# Side-chain replacements in a nanobody against a PPC domain-containing protein

The target is a PPC domain-containing protein from Methanomicrobia.

Target sequence: MSSVFSLSPGRHLLWSPDHGSEIVASIIDLAERLEVRCGTVAAIGALTEATLGFYDQEAHEYRTIEIERPMEIAGLLGNISIRDGRPFLHAHATLADSKGDVMGGHLTRGMVFAAEVHLQELLGTPPVRVHDPNTDLFLWRSGD

Starting nanobody, numbered sequentially along the chain: EVQLVESGGGLVQAGGSLRLSCVASGIGSKVDNMAWYRQPPGNERDWVATIFGTKKRYADSVKGRFTVSRDNAKNTLYLQMNSLEPEDTATYYCWDFDEQIWGQGTLVTVSS

The two are predicted to dock like this:
């Protein structure tokens, strides 16, 4: 049976990362400064560049798509939890180009043109990410 | 427990050069997908350069003067800084996109 993490609402943090910043690093930097150990993340906006990942479930490796053109953030959804004692953002994005074609995946990097981010802090014992030998991903530790 | 340690900062006169290093350590550490940032005194961190796989990119303010590179055998990221200007004065940090961690920083002071 998977562990369930029963957490309480904390702060709602709304902000706009600076033009030209990188969105993942910006979220983590804010989480570190404000000592957010767990939370949910949502964002909308636009990126000038991005790197999306797709996990090859047979090879246990990420395959990446480099995007070097303007993209709308139709949705960024993620969570913050603890890995190696630090906040870690696991985020996926749905991005649309100038023709409205949509692509998505694991978001490793996104260069901000303009973005609006919501971080909902969750209070309590945060999930901790550890290596899972079945998937070779860093997943939340199971209760055992 | 991946850690990043920057070094190579110091005091240099305008027009001079410095080479910064960022050494990654810890089990599973790599320098495949990295960036350099800098934080001028009293300001937020600004992006400087990215190396992602084989692709390199630079902020407009440093294009033509700074070069990012890595040596995978030494697990080390480099920033070669040439034609330094007083506006380049900052603490320089490396960032690991995969581990989502910052280094501790190395101070660069460029005097006129």
């Amino acid at each position: 049976m998977s562990s369930v993490f029963s957490l309480s609402p904390g702060r709602h943090l709304l902000w706009s990362p600076d033009h030209g910043s990188e969105i993942v690093a910006s979220i983590i930097d804010l989480a570190e400064r404000l000592e957010v150990r767990c939370g949910t993340v949502a964002a909308i906006g636009a990126l000038t560049e991005a790197t999306l990942g797709f996990y090859d479930q047979e090879a246990h490796e990420y395959r990446t798509i480099e995007i070097e053109r303007p993209m709308e953030i139709a949705g960024l959804l993620g969570n913050i939890s603890i890995r190696d004692g630090r906040p870690f953002l696991h985020a996926h994005a749905t991005l649309a180009d100038s023709k409205g074609d949509v692509m998505g995946g694991h978001l490793t990097r996104g260069m901000v043109f303009a973005a609006e981010v919501h971080l909902q802090e969750l209070l309590g014992t945060p999930p901790v990410r550890v290596h899972d030998p079945n998937t070779d991903l860093f997943l939340w530790r199971s209760g055992d | 427990e991946v850690q990043l340690v920057e070094s190579g900062g110091g005091l240099v006169q305008a027009g001079g050069s410095l080479r910064l290093s960022c050494v990654a350590s810890g089990i599973g550490s790599k320098v495949d997908n990295m960036a350099w940032y800098r934080q001028p005194p009293g300001n937020e961190r600004d992006w400087v350069a990215t190396i992602f796989g084989t692709k390199k990119r630079y902020a407009d303010s440093v294009k033509g003067r700074f070069t990012v590179s890595r040596d995978n055998a030494k697990n080390t990221l480099y920033l070669q800084m040439n034609s330094l200007e007083p506006e380049d004065t900052a603490t320089y940090y490396c960032w690991d996109f995969d581990e989502q961690i910052w280094g501790q920083g190395t101070l660069v002071t460029v005097s006129s």

All structures here are computer models, and all effects on binding are predicted from them rather than measured.

## CDR2 and CDR3

Evaluating F52S with E99D suggests poorer binding. In CDR2, Phe52 lies against target Thr51, Glu66, Thr108 and Arg109, whereas serine offers only a hydrogen bond to Glu66. In CDR3, Asp99 preserves the salt bridge to target Arg83. Lost packing is a plausible cause, although the replacements are not separated. The starting design remains the template, the best so far.

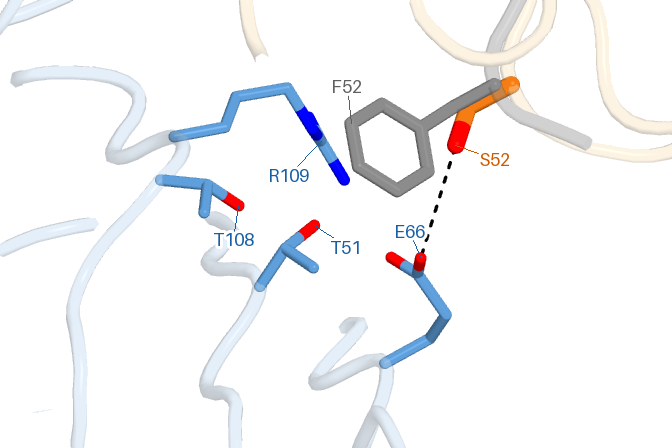
F52S beside target Thr51, Glu66, Thr108 and Arg109, with the old side chain gray, the new one orange and target residues blue. Dashes in these pictures mark polar contacts in a single prediction; the text counts only contacts that most of the models share.

Were the binder to take on F52L alone, the predicted result would be improved binding. Leucine retains only the contact with target Arg109, while the binder's framework Trp102 gains packing and a hydrogen bond with target Asp29. A smaller hydrophobic side chain may let the nanobody settle more favorably. Leu52 enters the template.

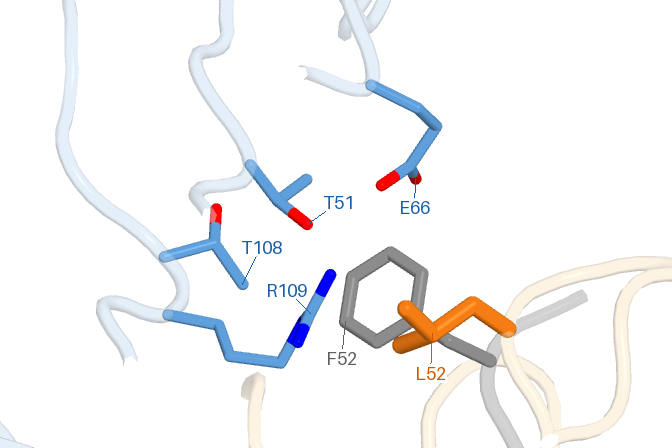
F52L with target Thr51, Glu66, Thr108 and Arg109.

With W95S and F97I, both in CDR3, predicted binding falls sharply. Serine gives up the hold of Trp95 on Ala25 and Ile28 in a target helix, and position 97 exchanges target Glu22 and Arg109 for Thr108. The pose shifts, suggesting that one or both aromatic side chains help seat the binder.

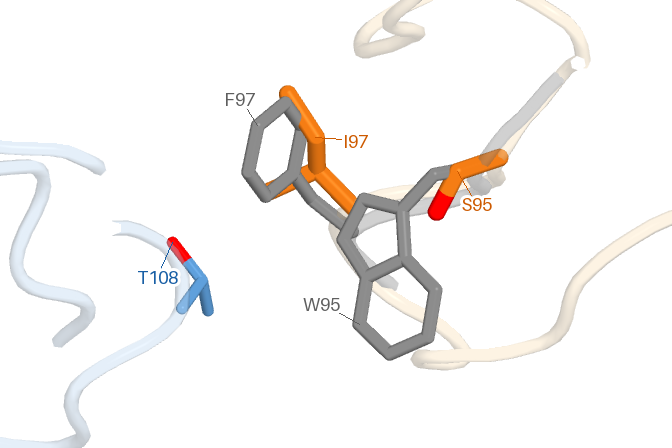
W95S and F97I near target Thr108, with the old binder overlaid on the new pose.

Under R57S and F97W, the modelled interface becomes much weaker. Trp97 still meets target Glu22 and Arg109, but serine in CDR2 forfeits the packing and salt bridge of Arg57 with target Glu49. Binder Trp102 also leaves target Asp29. Either the missing charge or the bulkier ring could be responsible.

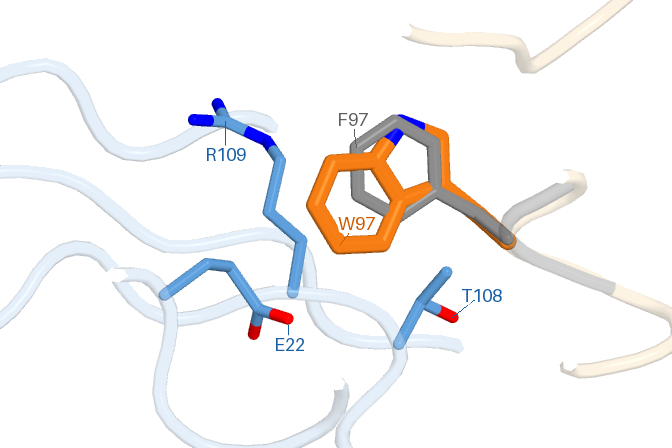
F97W with target Glu22, Thr108 and Arg109.

## CDR1 and the target's charged surface

As a variant of the template, G28F with E99M is predicted to be a stronger binder. In CDR1, Gly28 has no stable contact, whereas phenylalanine reaches target His131 and Phe138. Met99 replaces the salt bridge to target Arg83 with packing, and removes a negative charge near target Asp84, to which the backbone of binder Val2 now hydrogen-bonds. Both replacements may contribute, and both are carried forward.

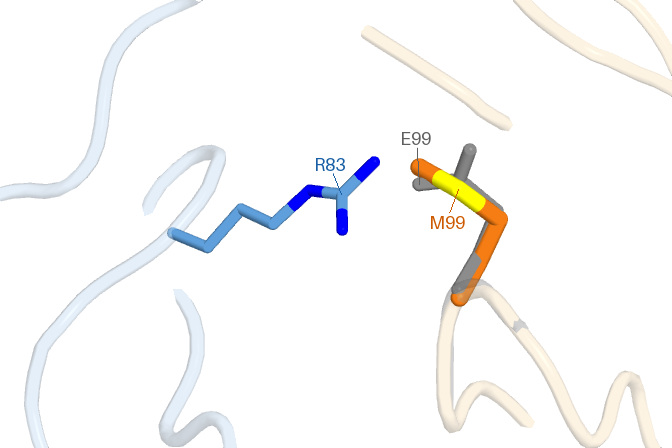
E99M with target Arg83.

The L52D replacement greatly reduces predicted affinity. Aspartate abandons the contact with target Arg109 and places a carboxylate near target Glu66. Repulsion and lost hydrophobic packing probably act together, so the nearby arginine does not make this a good site for an acid.

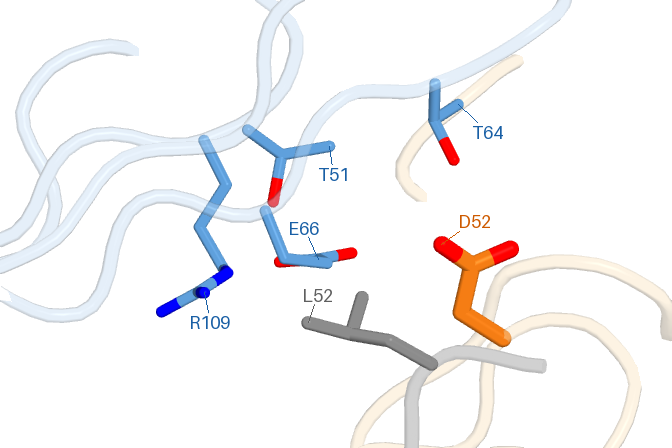
L52D with target Thr51, Thr64, Glu66 and Arg109.

Modelling R57K with F97Y suggests better binding. Lys57 maintains the salt bridges that arginine makes in the template with target Glu49 and Glu68, though it loses packing against Glu49 and lies near the like-charged Arg109. Tyr97, like phenylalanine, rests against target Glu22 and Arg109. These contacts do not explain the gain. Both replacements join the template.

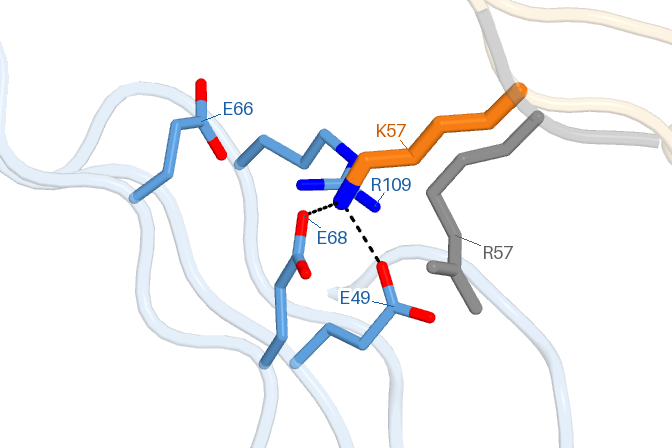
R57K with target Glu49, Glu66, Glu68 and Arg109.

## Position 28 and the CDR3 loop

Were the binder to take on F28M, a loss of binding would be expected. Methionine still touches target His131 and Phe138, but a flexible chain presumably fits these rings less well than a flat, rigid phenyl group. Phe28 stays.

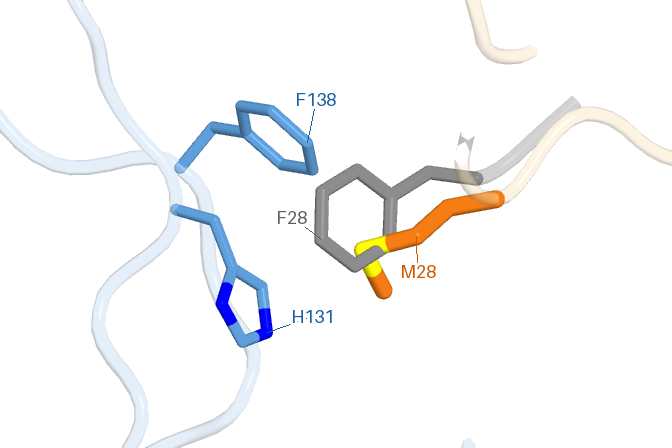
F28M with target His131 and Phe138.

With F28Y and D98S, predicted binding drops steeply. The pose changes, and Tyr28 meets target Thr51 instead of His131 and Phe138. In CDR3, Asp98 only grazes the target, whereas serine contacts target Thr108 and hydrogen-bonds to its backbone. This apparently fails to offset the losses, which include binder Lys55 with target Glu68 and binder Trp95 with target Ile28.

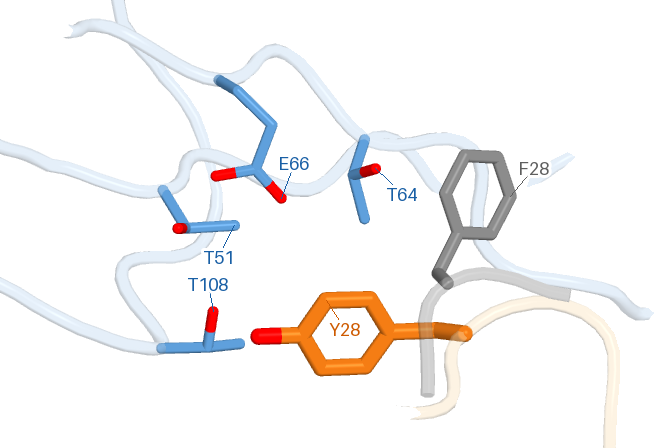
F28Y near target Thr51, Thr64, Glu66 and Thr108, with the old binder overlaid on the new pose.

Under W95Y and D98Y, the computed interface becomes far weaker. Tyr95 merely brushes target Ala25 and no longer reaches Ile28. Tyr98 finds target Tyr62 and Thr108, but binder Phe28 loses both of its partners. New contacts seem to come at the expense of more useful ones.

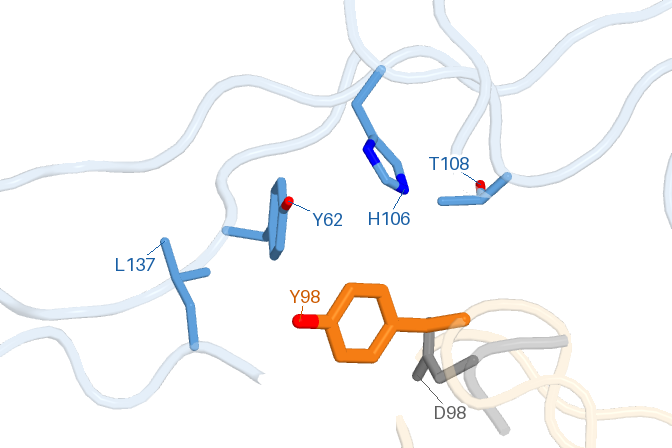
D98Y with target Tyr62, His106, Thr108 and Leu137.

The variant carrying F28I and K57R is a weaker binder in the predictions. Isoleucine makes no lasting target contact, and binder Val2 loses its hydrogen bond to target Asp84. Since Arg57 keeps the salt bridges to target Glu49 and Glu68, the missing ring is the likelier cause, although the reversion may contribute.

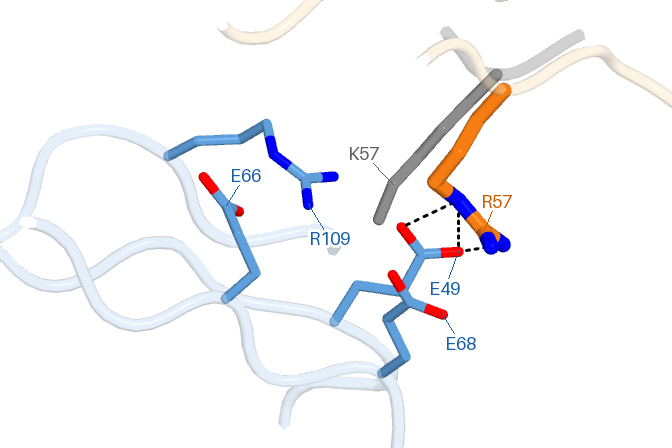
K57R with target Glu49, Glu66, Glu68 and Arg109.

## CDR2 and the target's glutamates

Together, L52K and M99Y markedly reduce predicted affinity. Lys52 lies against target Thr64 and Glu66 instead of Arg109, and binder Lys57 loses its salt bridge to target Glu68. Tyr99 keeps the contact with target Arg83. An extra positive charge may disturb CDR2, but the tyrosine cannot be excluded as a cause.

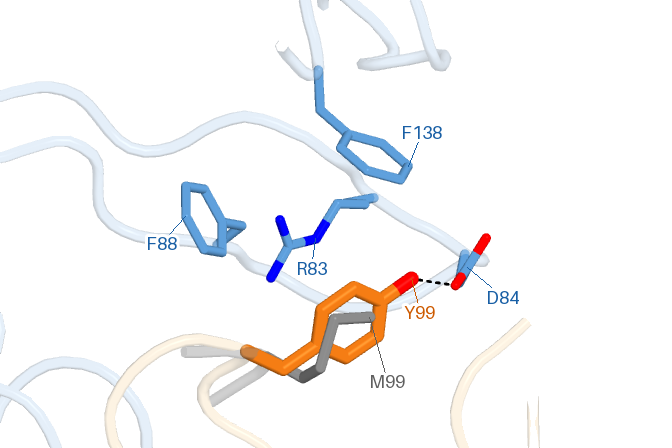
M99Y with target Arg83, Asp84, Phe88 and Phe138.

Assessing K55R suggests essentially unchanged binding. Either side chain forms a salt bridge from CDR2 to target Glu68, so charge appears to matter more here than shape. The template keeps Lys55.

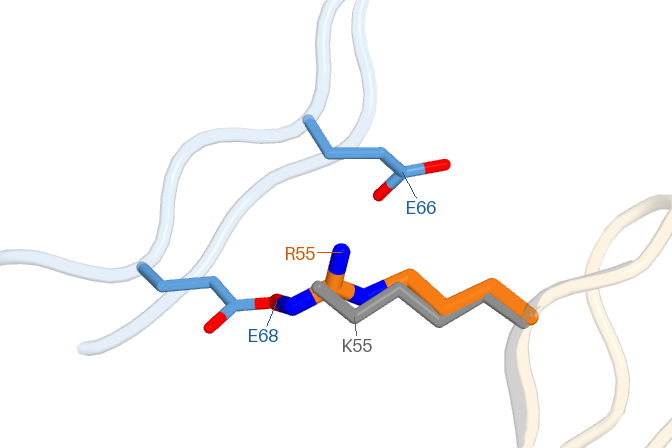
K55R with target Glu66 and Glu68.

## The aromatic contacts of CDR1 and CDR3

Were the binder to take on F28Y and W95F, the predicted result would be a large loss of binding. Tyr28 here remains against target His131 and Phe138. Phe95 touches target Ala25 but not Ile28, and binder Trp102 loses its hydrogen bond to target Asp29. A single ring may be too small to span this helical patch, though the hydroxyl of Tyr28 could also carry a cost.

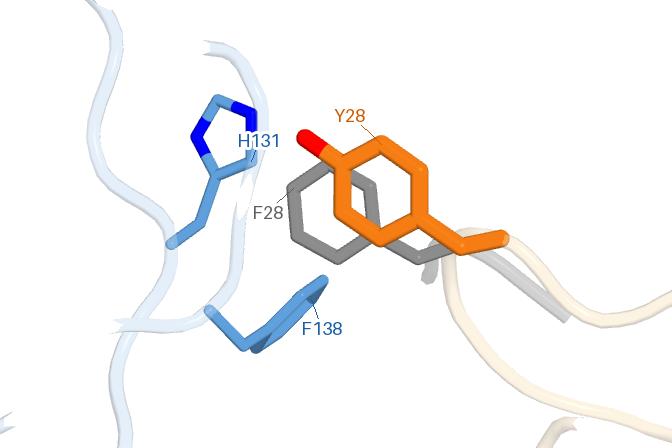
F28Y with target His131 and Phe138.

With F28T and Y97S, predicted binding goes down. Thr28 has no persistent target contact, and Ser97 relinquishes target Glu22 and Arg109 for a marginal touch on Thr108. Binder Leu52 also parts from target Arg109. Both small polar residues probably leave useful surface uncovered.

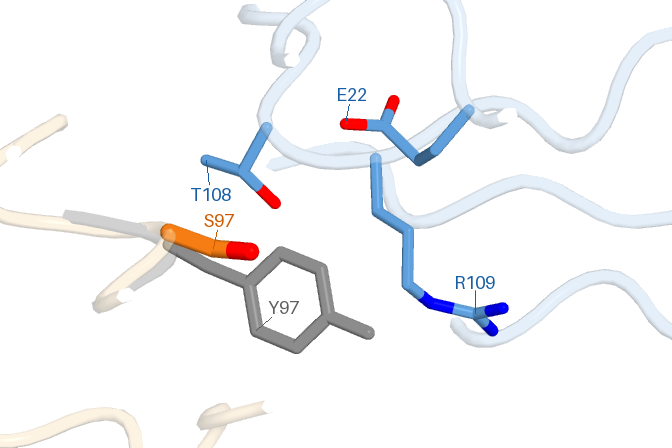
Y97S with target Glu22, Thr108 and Arg109.

Under F28I and M99K, the modelled interface becomes weaker. Isoleucine again misses target His131 and Phe138. Lys99 leaves target Arg83, perhaps through repulsion, and only skims Phe88, while binder Val2 loses its backbone hydrogen bonds to target Asp84 and Arg86. The template is retained.

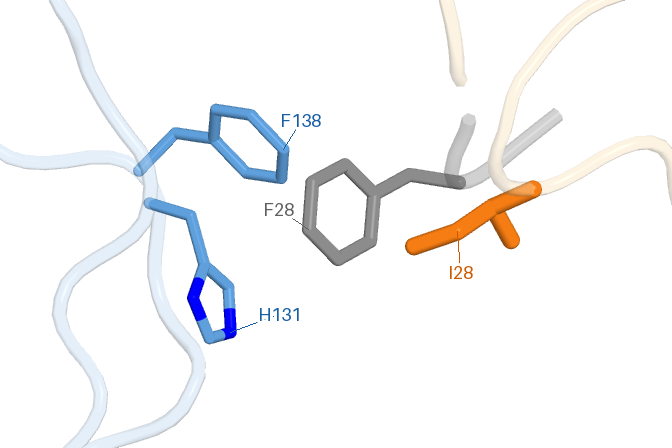
F28I with target His131 and Phe138.

## The assembled interface

The best design carries G28F, F52L, R57K, F97Y and E99M. It is predicted to bind far better than the starting nanobody, and its interface is modelled with confidence.

Final sequence: EVQLVESGGGLVQAGGSLRLSCVASGIFSKVDNMAWYRQPPGNERDWVATILGTKKKYADSVKGRFTVSRDNAKNTLYLQMNSLEPEDTATYYCWDYDMQIWGQGTLVTVSS

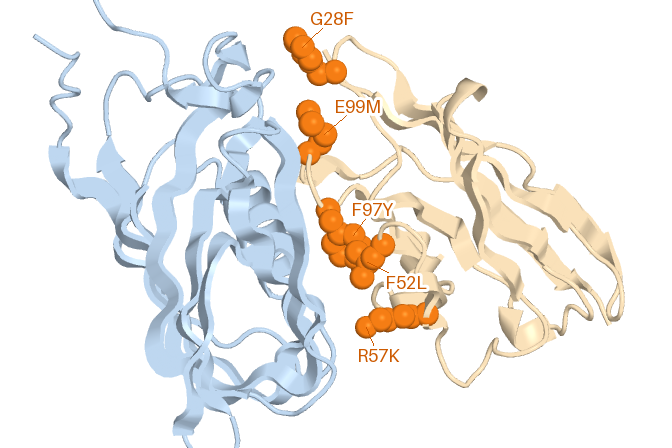
The final complex, with the target pale blue, the binder pale orange and side chains that differ from the start as orange spheres.

The predictions favor a binder that covers the target's helical patch with large side chains: Trp95 on target Ala25 and Ile28, and Trp102 on target Asp29. Binder Gln100, never varied, contacts target Val24, Ile28 and Phe88 and hydrogen-bonds to the backbone of Leu89. Alongside these, the models prefer phenylalanine at binder position 28 against target His131 and Phe138, an aromatic such as tyrosine at 97 against target Glu22 and Arg109, and methionine at 99 against target Arg83. In CDR2 they favor leucine at 52 and positive charges at 55 and 57, facing target Glu68 and Glu49.

The clearest things to avoid are an acid at binder position 52 and the exchange of Phe28 for a flexible chain. Smaller residues at 95, serine at 57 or 97, other substitutes at 28, lysine at 52 or 99 and replacements of Asp98 also accompany poorer predicted binding, but always in pairs, so their individual costs remain uncertain.